The binder, a nanobody, covered a patch of beta strands and neighboring loops on a putative bacterial ATP-dependent zinc protease domain-containing protein. This surface mixed aromatic and aliphatic side chains with polar and acidic ones. Structures and outcomes alike were computed rather than measured, with every effect reflecting how a predicted interface was rated.

Target sequence: MKILKQPPKTTIGWREWATLPELGIDLIKTKVDTGARTSALHAFALNPFTENGKNKIRFDIHPFQHNTDKVITCTADVIDIRWITDSGGHSEQRYVIKTPLTLAGITWPIEVTLTERDTMLFRMLLGRSAIRRRYIVDPARSFITKKGKV

Starting nanobody: QVQLVESGGGSVQAGGSLRLSCAASGQTLSNYNVGWFRQAPGKEREGVAALYQILGMTYYADSVKGRFTVSLDNAKNTVYLQMNSLKPEDTALYYCAAWDLGSPRARPSSGGSYWGQGTQVTVSA

Modelled complex:
Amino acid sequence: MKILKQPPKTTIGWREWATLPELGIDLIKTKVDTGARTSALHAFALNPFTENGKNKIRFDIHPFQHNTDKVITCTADVIDIRWITDSGGHSEQRYVIKTPLTLAGITWPIEVTLTERDTMLFRMLLGRSAIRRRYIVDPARSFITKKGKV
Amino acid sequence: QVQLVESGGGSVQAGGSLRLSCAASGQTLSNYNVGWFRQAPGKEREGVAALYQILGMTYYADSVKGRFTVSLDNAKNTVYLQMNSLKPEDTALYYCAAWDLGSPRARPSSGGSYWGQGTQVTVSA
């Protein structure tokens, strides 16, 4: 489908608040990671299952930085298992989910790898596939957009 | 407990084929994710192919897609790796692994994972 006019891209900072509505996460701090193609979400207690012929995974997340008291249990579609190399050079197979992201008023489905690296300063990293064609990243600014409301 | 024994390794000319087998005893492999890993000298161990049985999904490393096929024979409790169109860069020690379905990672970890001793595959130019 051809679109004759593209909307202007939205400027975001190098870190922003976002929503993952189907995961029940109203607010999560994200960091833009242009070194990665696919976004990453820190998750634990991974439990894959099938439901009505669909591949799914149940998992837990800590939605707040530096806080392990709050746990949200999430369910998402598993679309792939990929070999992912992180910025530290570590490689592993990871489950890949597909779930909507709301960022700066735009909601659309993204692919997200699930990782257990508990040393992440951010619970979620936004890869190039989540930001290209929709956003321009200003590396000098933080939290310049309003978080998406659900 | 699960014991895993690999076989079928050996030397082959480039372009050739080998079939690796991994026979399991102690428990059925249907209770596990199962797969093949390899380690070449001076390199880190890498995932080659795996069956994620609850999801019914199969993983292949990009370097082996279209050439290698992983399968499981439940009746024989044996996982296979059919390796076709072999290249010198496929030379490595190949390991079979089985790990719990509820693992927090999509790969073997220290707990609830079982490994074979490995079988050598050498592909000459």

Residues were numbered sequentially along each chain, without an antibody numbering scheme. At the outset, the binder's CDR2 loop lay across target Pro48, Phe49, Asn55 and the stretch from Val78 to Trp83, while CDR3 met target Glu92 through Tyr95 and Glu116. Every edit was made in the binder, and each step was compared with the best design so far.

The first step combined p.Leu55Thr in CDR2 with p.Leu101Asn in CDR3. Leu55 had rested against target Pro48, Asn55, Val78 and Tyr95, with a backbone hydrogen bond to that asparagine, while Leu101 had no stable contact. The pair came out far behind in the prediction and was dropped. The binder could not be placed with confidence. Both edits made a nonpolar side chain polar, and either could have been responsible.

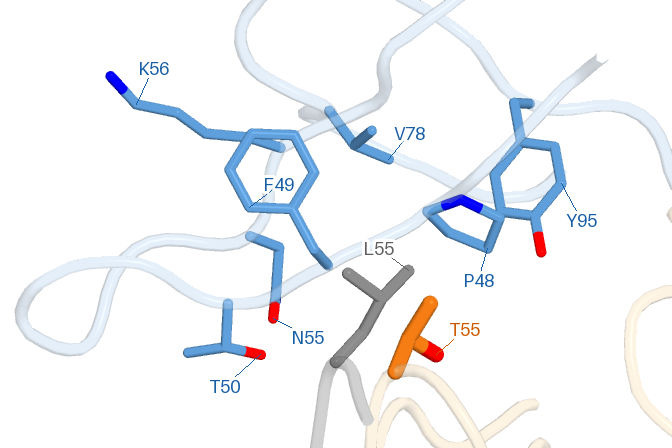
The p.Leu55Thr site near target Pro48, Asn55, Val78 and Tyr95, with the old side chain gray, the new one orange and target residues blue. The close-ups each come from a single predicted structure, whose polar contacts are dashed; the text counts only contacts that most of the models share.

Next came p.Tyr52Asp and p.Tyr59Leu, both in CDR2. Tyr52 had touched target Ile81 and hydrogen-bonded to Gln93, and Tyr59 had leaned on target Trp83 and Gln93. The pair was predicted to be tolerated but was not kept. Asp52 added a hydrogen bond to target Tyr95, and Leu59 additionally reached target Ile81 and Arg82. The pose shifted, exchanging some contacts for others, so the gains and losses may have cancelled.

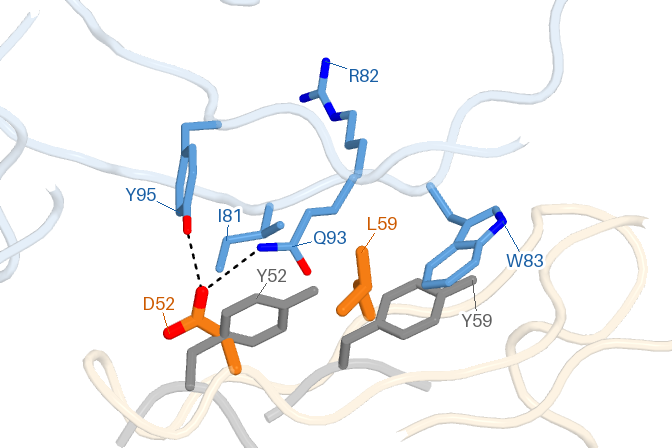
The p.Tyr52Asp and p.Tyr59Leu edits beside target Ile81, Trp83, Gln93 and Tyr95.

The edit p.Leu55Val shortened the side chain lying among target Pro48, Asn55, Val78 and Tyr95. It ranked better and was carried forward. Val55 retained only the packing and backbone hydrogen bond with target Asn55, but binder Ile54, Met57 and Pro104 gained contact with target Pro48, Ile79 and Gln93, respectively. Binder Arg105 lost its salt bridge to target Glu116, and binder Ala106 left target Gln93 and Arg94. A smaller nonpolar residue perhaps let the loops settle more comfortably.

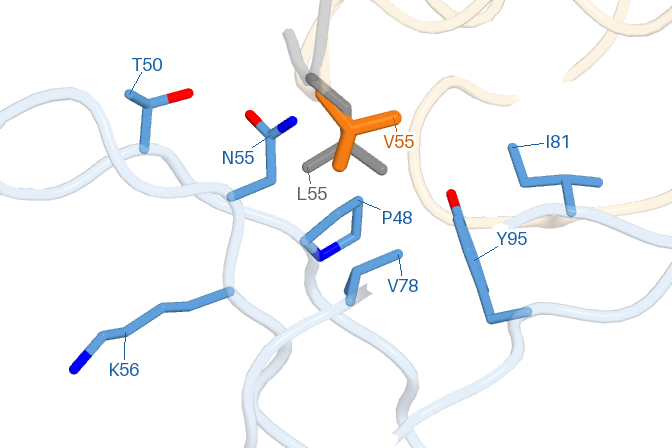
The p.Leu55Val edit with target Pro48, Asn55, Val78 and Tyr95.

In CDR3, p.Gly102Asn was paired with p.Arg105Phe. Gly102 had only grazed target Leu46, Pro48 and Tyr95, and Arg105 by then formed a salt bridge with target Glu92. The predicted effect was strongly positive, and both edits were kept. Asn102 sat against target Pro48 and made a backbone hydrogen bond with Tyr95, while Phe105 lay over target Glu92 and Gln93. The added packing plausibly outweighed an exposed salt bridge, though the credit could not be divided.

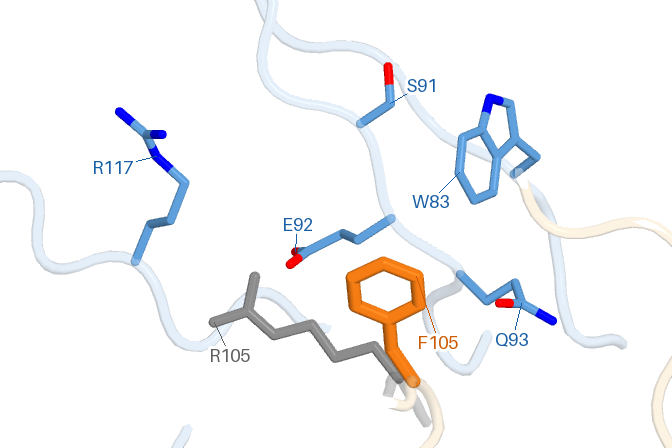
The p.Arg105Phe edit beside target Trp83, Glu92 and Gln93.

With p.Ser103Gly, CDR3 gave up a side chain that had just brushed target Tyr95. The variant ranked worse and was discarded. Gly103 was equally peripheral, but neighboring Pro104 lost its contact with target Gln93. Glycine's flexibility may have loosened the loop.

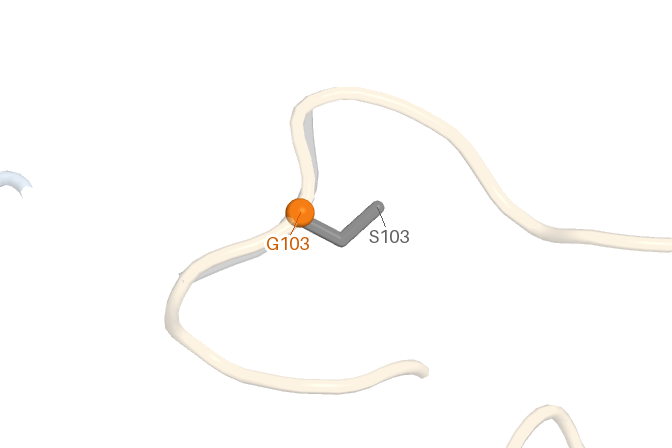
The p.Ser103Gly edit, with no target residue close enough to be drawn.

The following step made p.Gly56Ser in CDR2 and p.Ala106Pro in CDR3, at positions with no consistent target contact. It was computed to be favorable and became the best design so far. Ser56 only skimmed target Asn55, and Pro106 still had no stable partner, so contacts did not explain the gain. Both edits restrict backbone freedom, which might have steadied the loops.

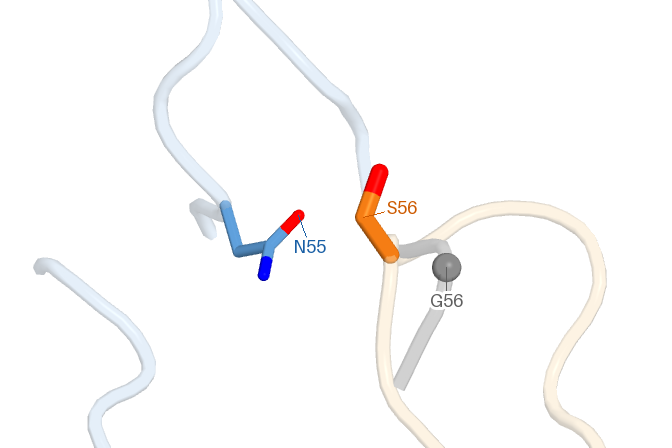
The p.Gly56Ser edit near target Asn55.

Then p.Val55Asp was tried with p.Asn102Gly. Val55 had touched target Asn55, and Asn102 had engaged target Pro48 and Tyr95. The combination was predicted to be severely damaging and was dropped. No reliable pose emerged. Placing a charge near a largely nonpolar patch and removing the asparagine were both plausible causes, although earlier designs had docked with Gly102.

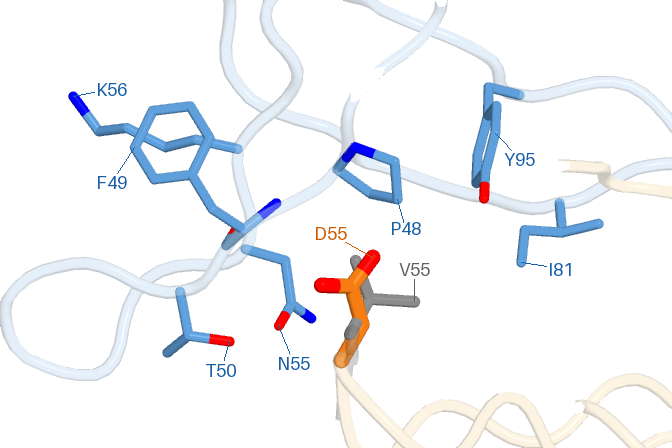
The p.Val55Asp variant laid onto the earlier design's pose, near target Pro48, Asn55 and Tyr95.

The edit p.Phe105Tyr added a hydroxyl to a ring that now rested on target Trp83, Glu92 and Gln93. Its predicted effect was neutral, and Phe105 stayed. Tyrosine kept the same partners, suggesting that the ring supplied the useful contact.

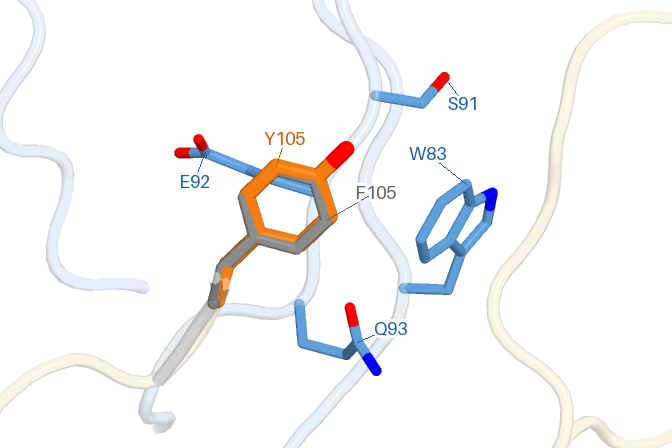
The p.Phe105Tyr edit with target Trp83, Glu92 and Gln93.

Another step joined p.Tyr52Gln to p.Ser103His. Tyr52 had packed against target Ile81, and Ser103 had been at the edge of target Tyr95. This design ranked far worse and was set aside. Gln52 still touched target Ile81, His103 hydrogen-bonded to target Glu116, and binder Pro104 reached target Ile81. However, binder Phe37, in the framework, lost target Gln93, and binder Arg107 lost its salt bridge to target Glu92. The new contacts apparently could not offset those disturbances.

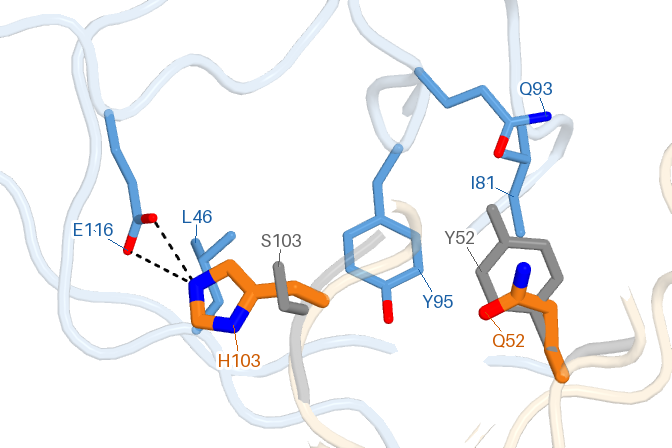
The p.Tyr52Gln and p.Ser103His edits with target Ile81, Gln93, Tyr95 and Glu116.

The edits p.Ser56Ile and p.Ser103Tyr enlarged serines that had lightly touched target Asn55 and Tyr95, respectively. The prediction put the pair about level, and it was not adopted. Ile56 made a backbone hydrogen bond with target Asn55, Tyr103 lay against target Leu46 and Glu116, and binder Val55 reached target Tyr95. These positions seemed to have room for bulk, but more contact brought no evident benefit.

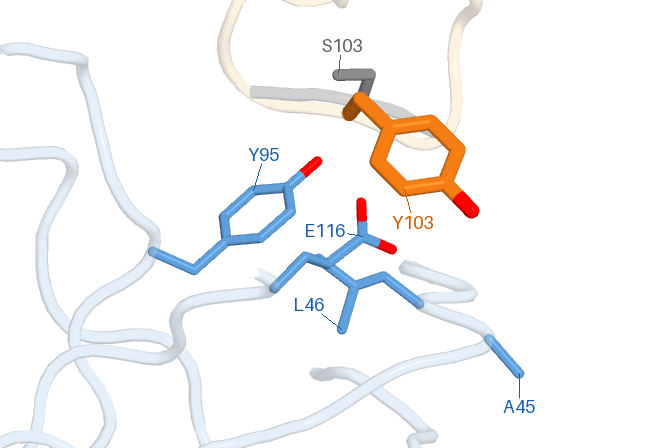
The p.Ser103Tyr edit beside target Leu46, Tyr95 and Glu116.

Next, p.Tyr52Trp accompanied p.Leu101Arg. Tyr52 had sat on target Ile81, while Leu101 had only grazed target Pro48 and Tyr95. The pair was computed to be highly unfavorable and was discarded. Trp52 touched target Ile81 and Gln93, and Arg101 remained marginal. Binder Met57 gained target Asn55, but framework Phe37 and Glu46 came away from target Gln93 and Trp83. Either the larger ring or the new charge may have unsettled the fit.

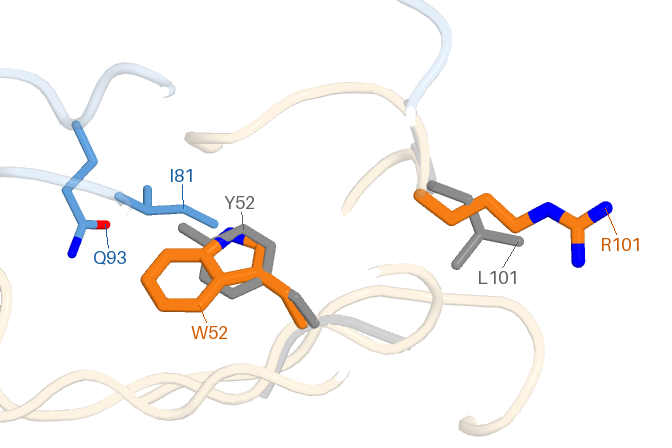
The p.Tyr52Trp and p.Leu101Arg edits, with target Ile81 and Gln93.

In the step combining p.Tyr59Asn and p.Ser103Thr, the outgoing tyrosine had covered target Trp83 and Gln93, and the serine had brushed target Tyr95. The variant came out behind in the prediction and was not kept. Asn59 hydrogen-bonded to target Gln93 and the backbone of Ile81 but left Trp83, and Thr103 stayed peripheral. The framework again lost target Gln93 and Trp83. Polar bonds probably substituted poorly for nonpolar packing, though the threonine could have contributed.

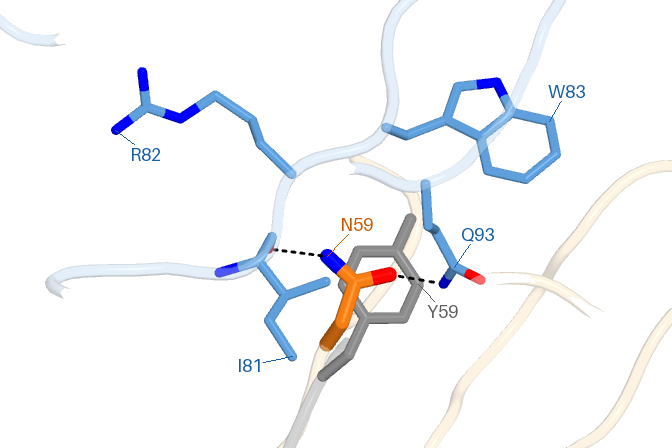
The p.Tyr59Asn edit with target Ile81, Arg82, Trp83 and Gln93.

The edit p.Ser56Gln lengthened a side chain on the fringe of target Asn55. It ranked about the same, so Ser56 remained. Glutamine made equally little contact, as would be expected at a mostly exposed position.

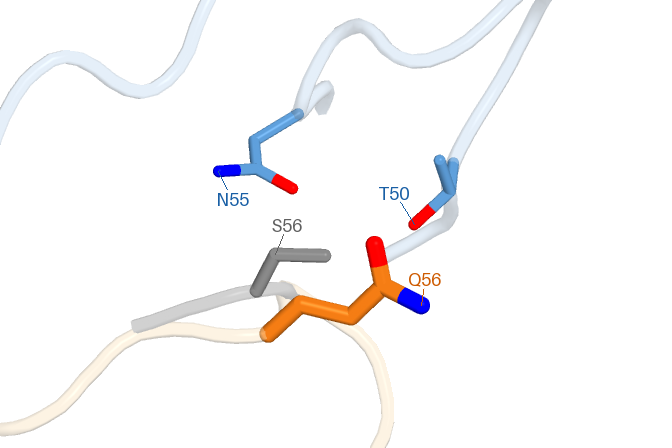
The p.Ser56Gln edit near target Thr50 and Asn55.

With p.Tyr59Phe, the ring against target Trp83 and Gln93 lost its hydroxyl. The change was predicted to be tolerated, without displacing the best design so far. Phe59 held both partners and also touched target Arg82, which suggested that the hydroxyl was dispensable.

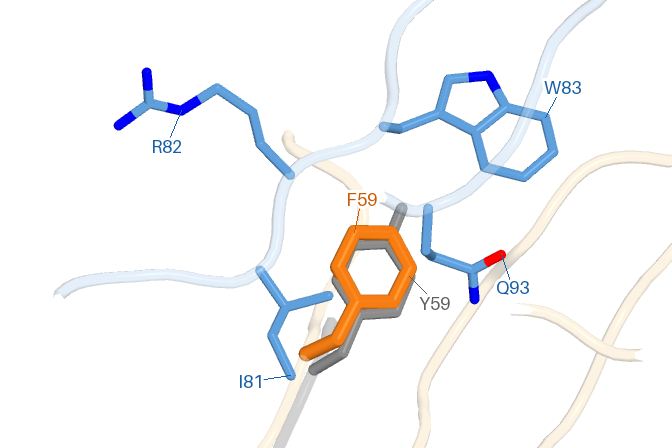
The p.Tyr59Phe edit beside target Arg82, Trp83 and Gln93.

The edit p.Tyr52His put a smaller, more polar ring in place of the one contacting target Ile81. The predicted effect was negative, and Tyr52 stayed. His52 still met target Ile81, but binder Phe37 lost target Gln93. Tyrosine may have supported the surrounding fit in this pose, although aspartate had been tolerated alongside Leu59 in a shifted one.

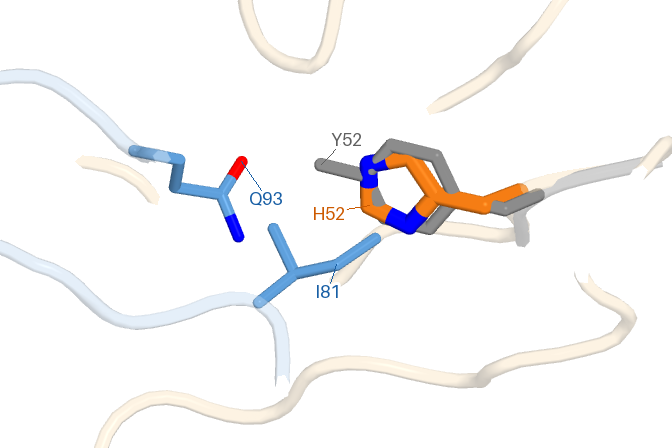
The p.Tyr52His edit with target Ile81 and Gln93.

In CDR3, p.Pro104Thr and p.Phe105Lys were made together. Pro104 had lain along target Gln93, Arg94 and Tyr95, and Phe105 against target Trp83, Glu92 and Gln93. The pair came out far behind in the prediction and was dropped. The binder's placement became uncertain. Losing both rings likely cost loop rigidity and packing, despite the chance for lysine to pair with target Glu92.

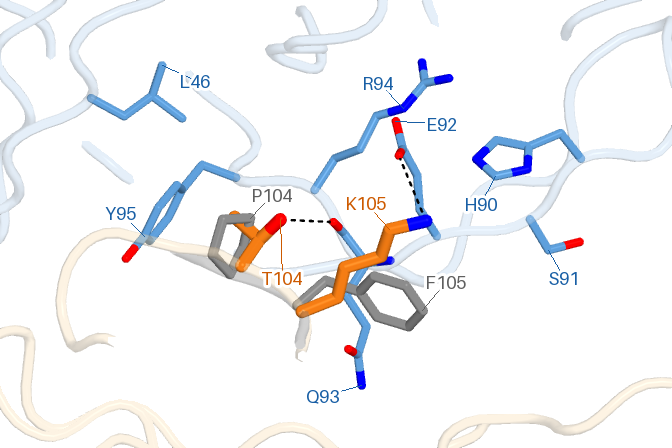
The p.Pro104Thr and p.Phe105Lys edits along target Glu92, Gln93, Arg94 and Tyr95.

A further step paired p.Tyr52Val with p.Leu101Phe, replacing a contact with target Ile81 and a faint one with target Pro48 and Tyr95. It ranked far worse and was discarded. There was no dependable pose to inspect. A gap at position 52 or crowding at position 101 could have been the cause.

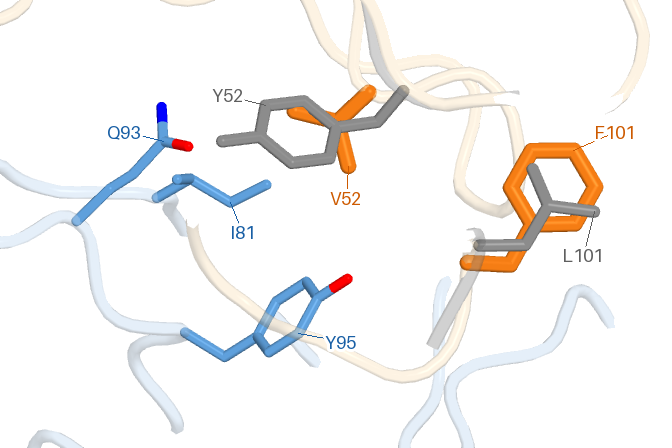
The p.Tyr52Val and p.Leu101Phe sites, with target Ile81, Gln93 and Tyr95.

The edit p.Phe105Leu exchanged the ring on target Trp83, Glu92 and Gln93 for an aliphatic side chain. It was computed to be unfavorable and was not kept. Leu105 reached only target Glu92. Given that tyrosine had matched phenylalanine, a broad, flat ring seemed to matter more than hydrophobicity alone.

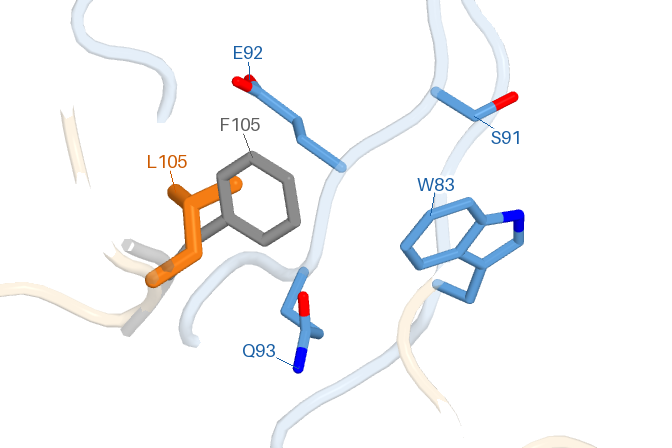
The p.Phe105Leu edit with target Trp83, Glu92 and Gln93.

The best design overall carried p.Leu55Val, p.Gly56Ser, p.Gly102Asn, p.Arg105Phe and p.Ala106Pro. It ranked far better than the start, and its interface was predicted with confidence.

Final nanobody: QVQLVESGGGSVQAGGSLRLSCAASGQTLSNYNVGWFRQAPGKEREGVAALYQIVSMTYYADSVKGRFTVSLDNAKNTVYLQMNSLKPEDTALYYCAAWDLNSPFPRPSSGGSYWGQGTQVTVSA

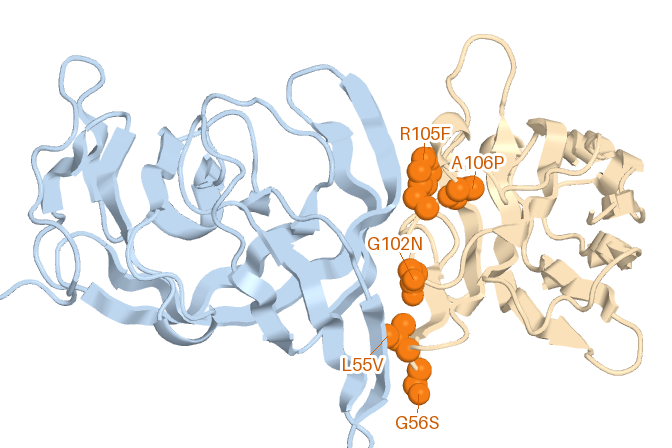
The final complex, with the target pale blue, the binder pale orange and side chains differing from the start as orange spheres.

The predictions favored a binder that covered target Trp83 and Gln93 with aromatic rings, either phenylalanine or tyrosine, at positions 59 and 105, backed by framework Phe37 and Glu46. In CDR2, they favored Tyr52 on target Ile81 and a compact, nonpolar Val55 beside target Asn55, with Ile54 on target Pro48 and Phe49 and Met57 on target Val78, Asp80 and Ile81. In CDR3, Asn102 and Pro104 held the area around target Pro48 and Tyr95, while Arg107 formed salt bridges with target Glu92 and Glu116. Ser56 and Pro106 helped as a pair, possibly by stiffening the loops, and position 56 accepted larger residues.

On their own, histidine at 52, glycine at 103 and leucine at 105 were disfavored. Polar residues at 55, asparagine at 59 and replacements of Leu101 or Pro104 also fared poorly, but only paired edits tested them. Above all, the predictions favored preserving the packing around target Trp83 and Gln93, since new hydrogen bonds did not compensate when it was lost.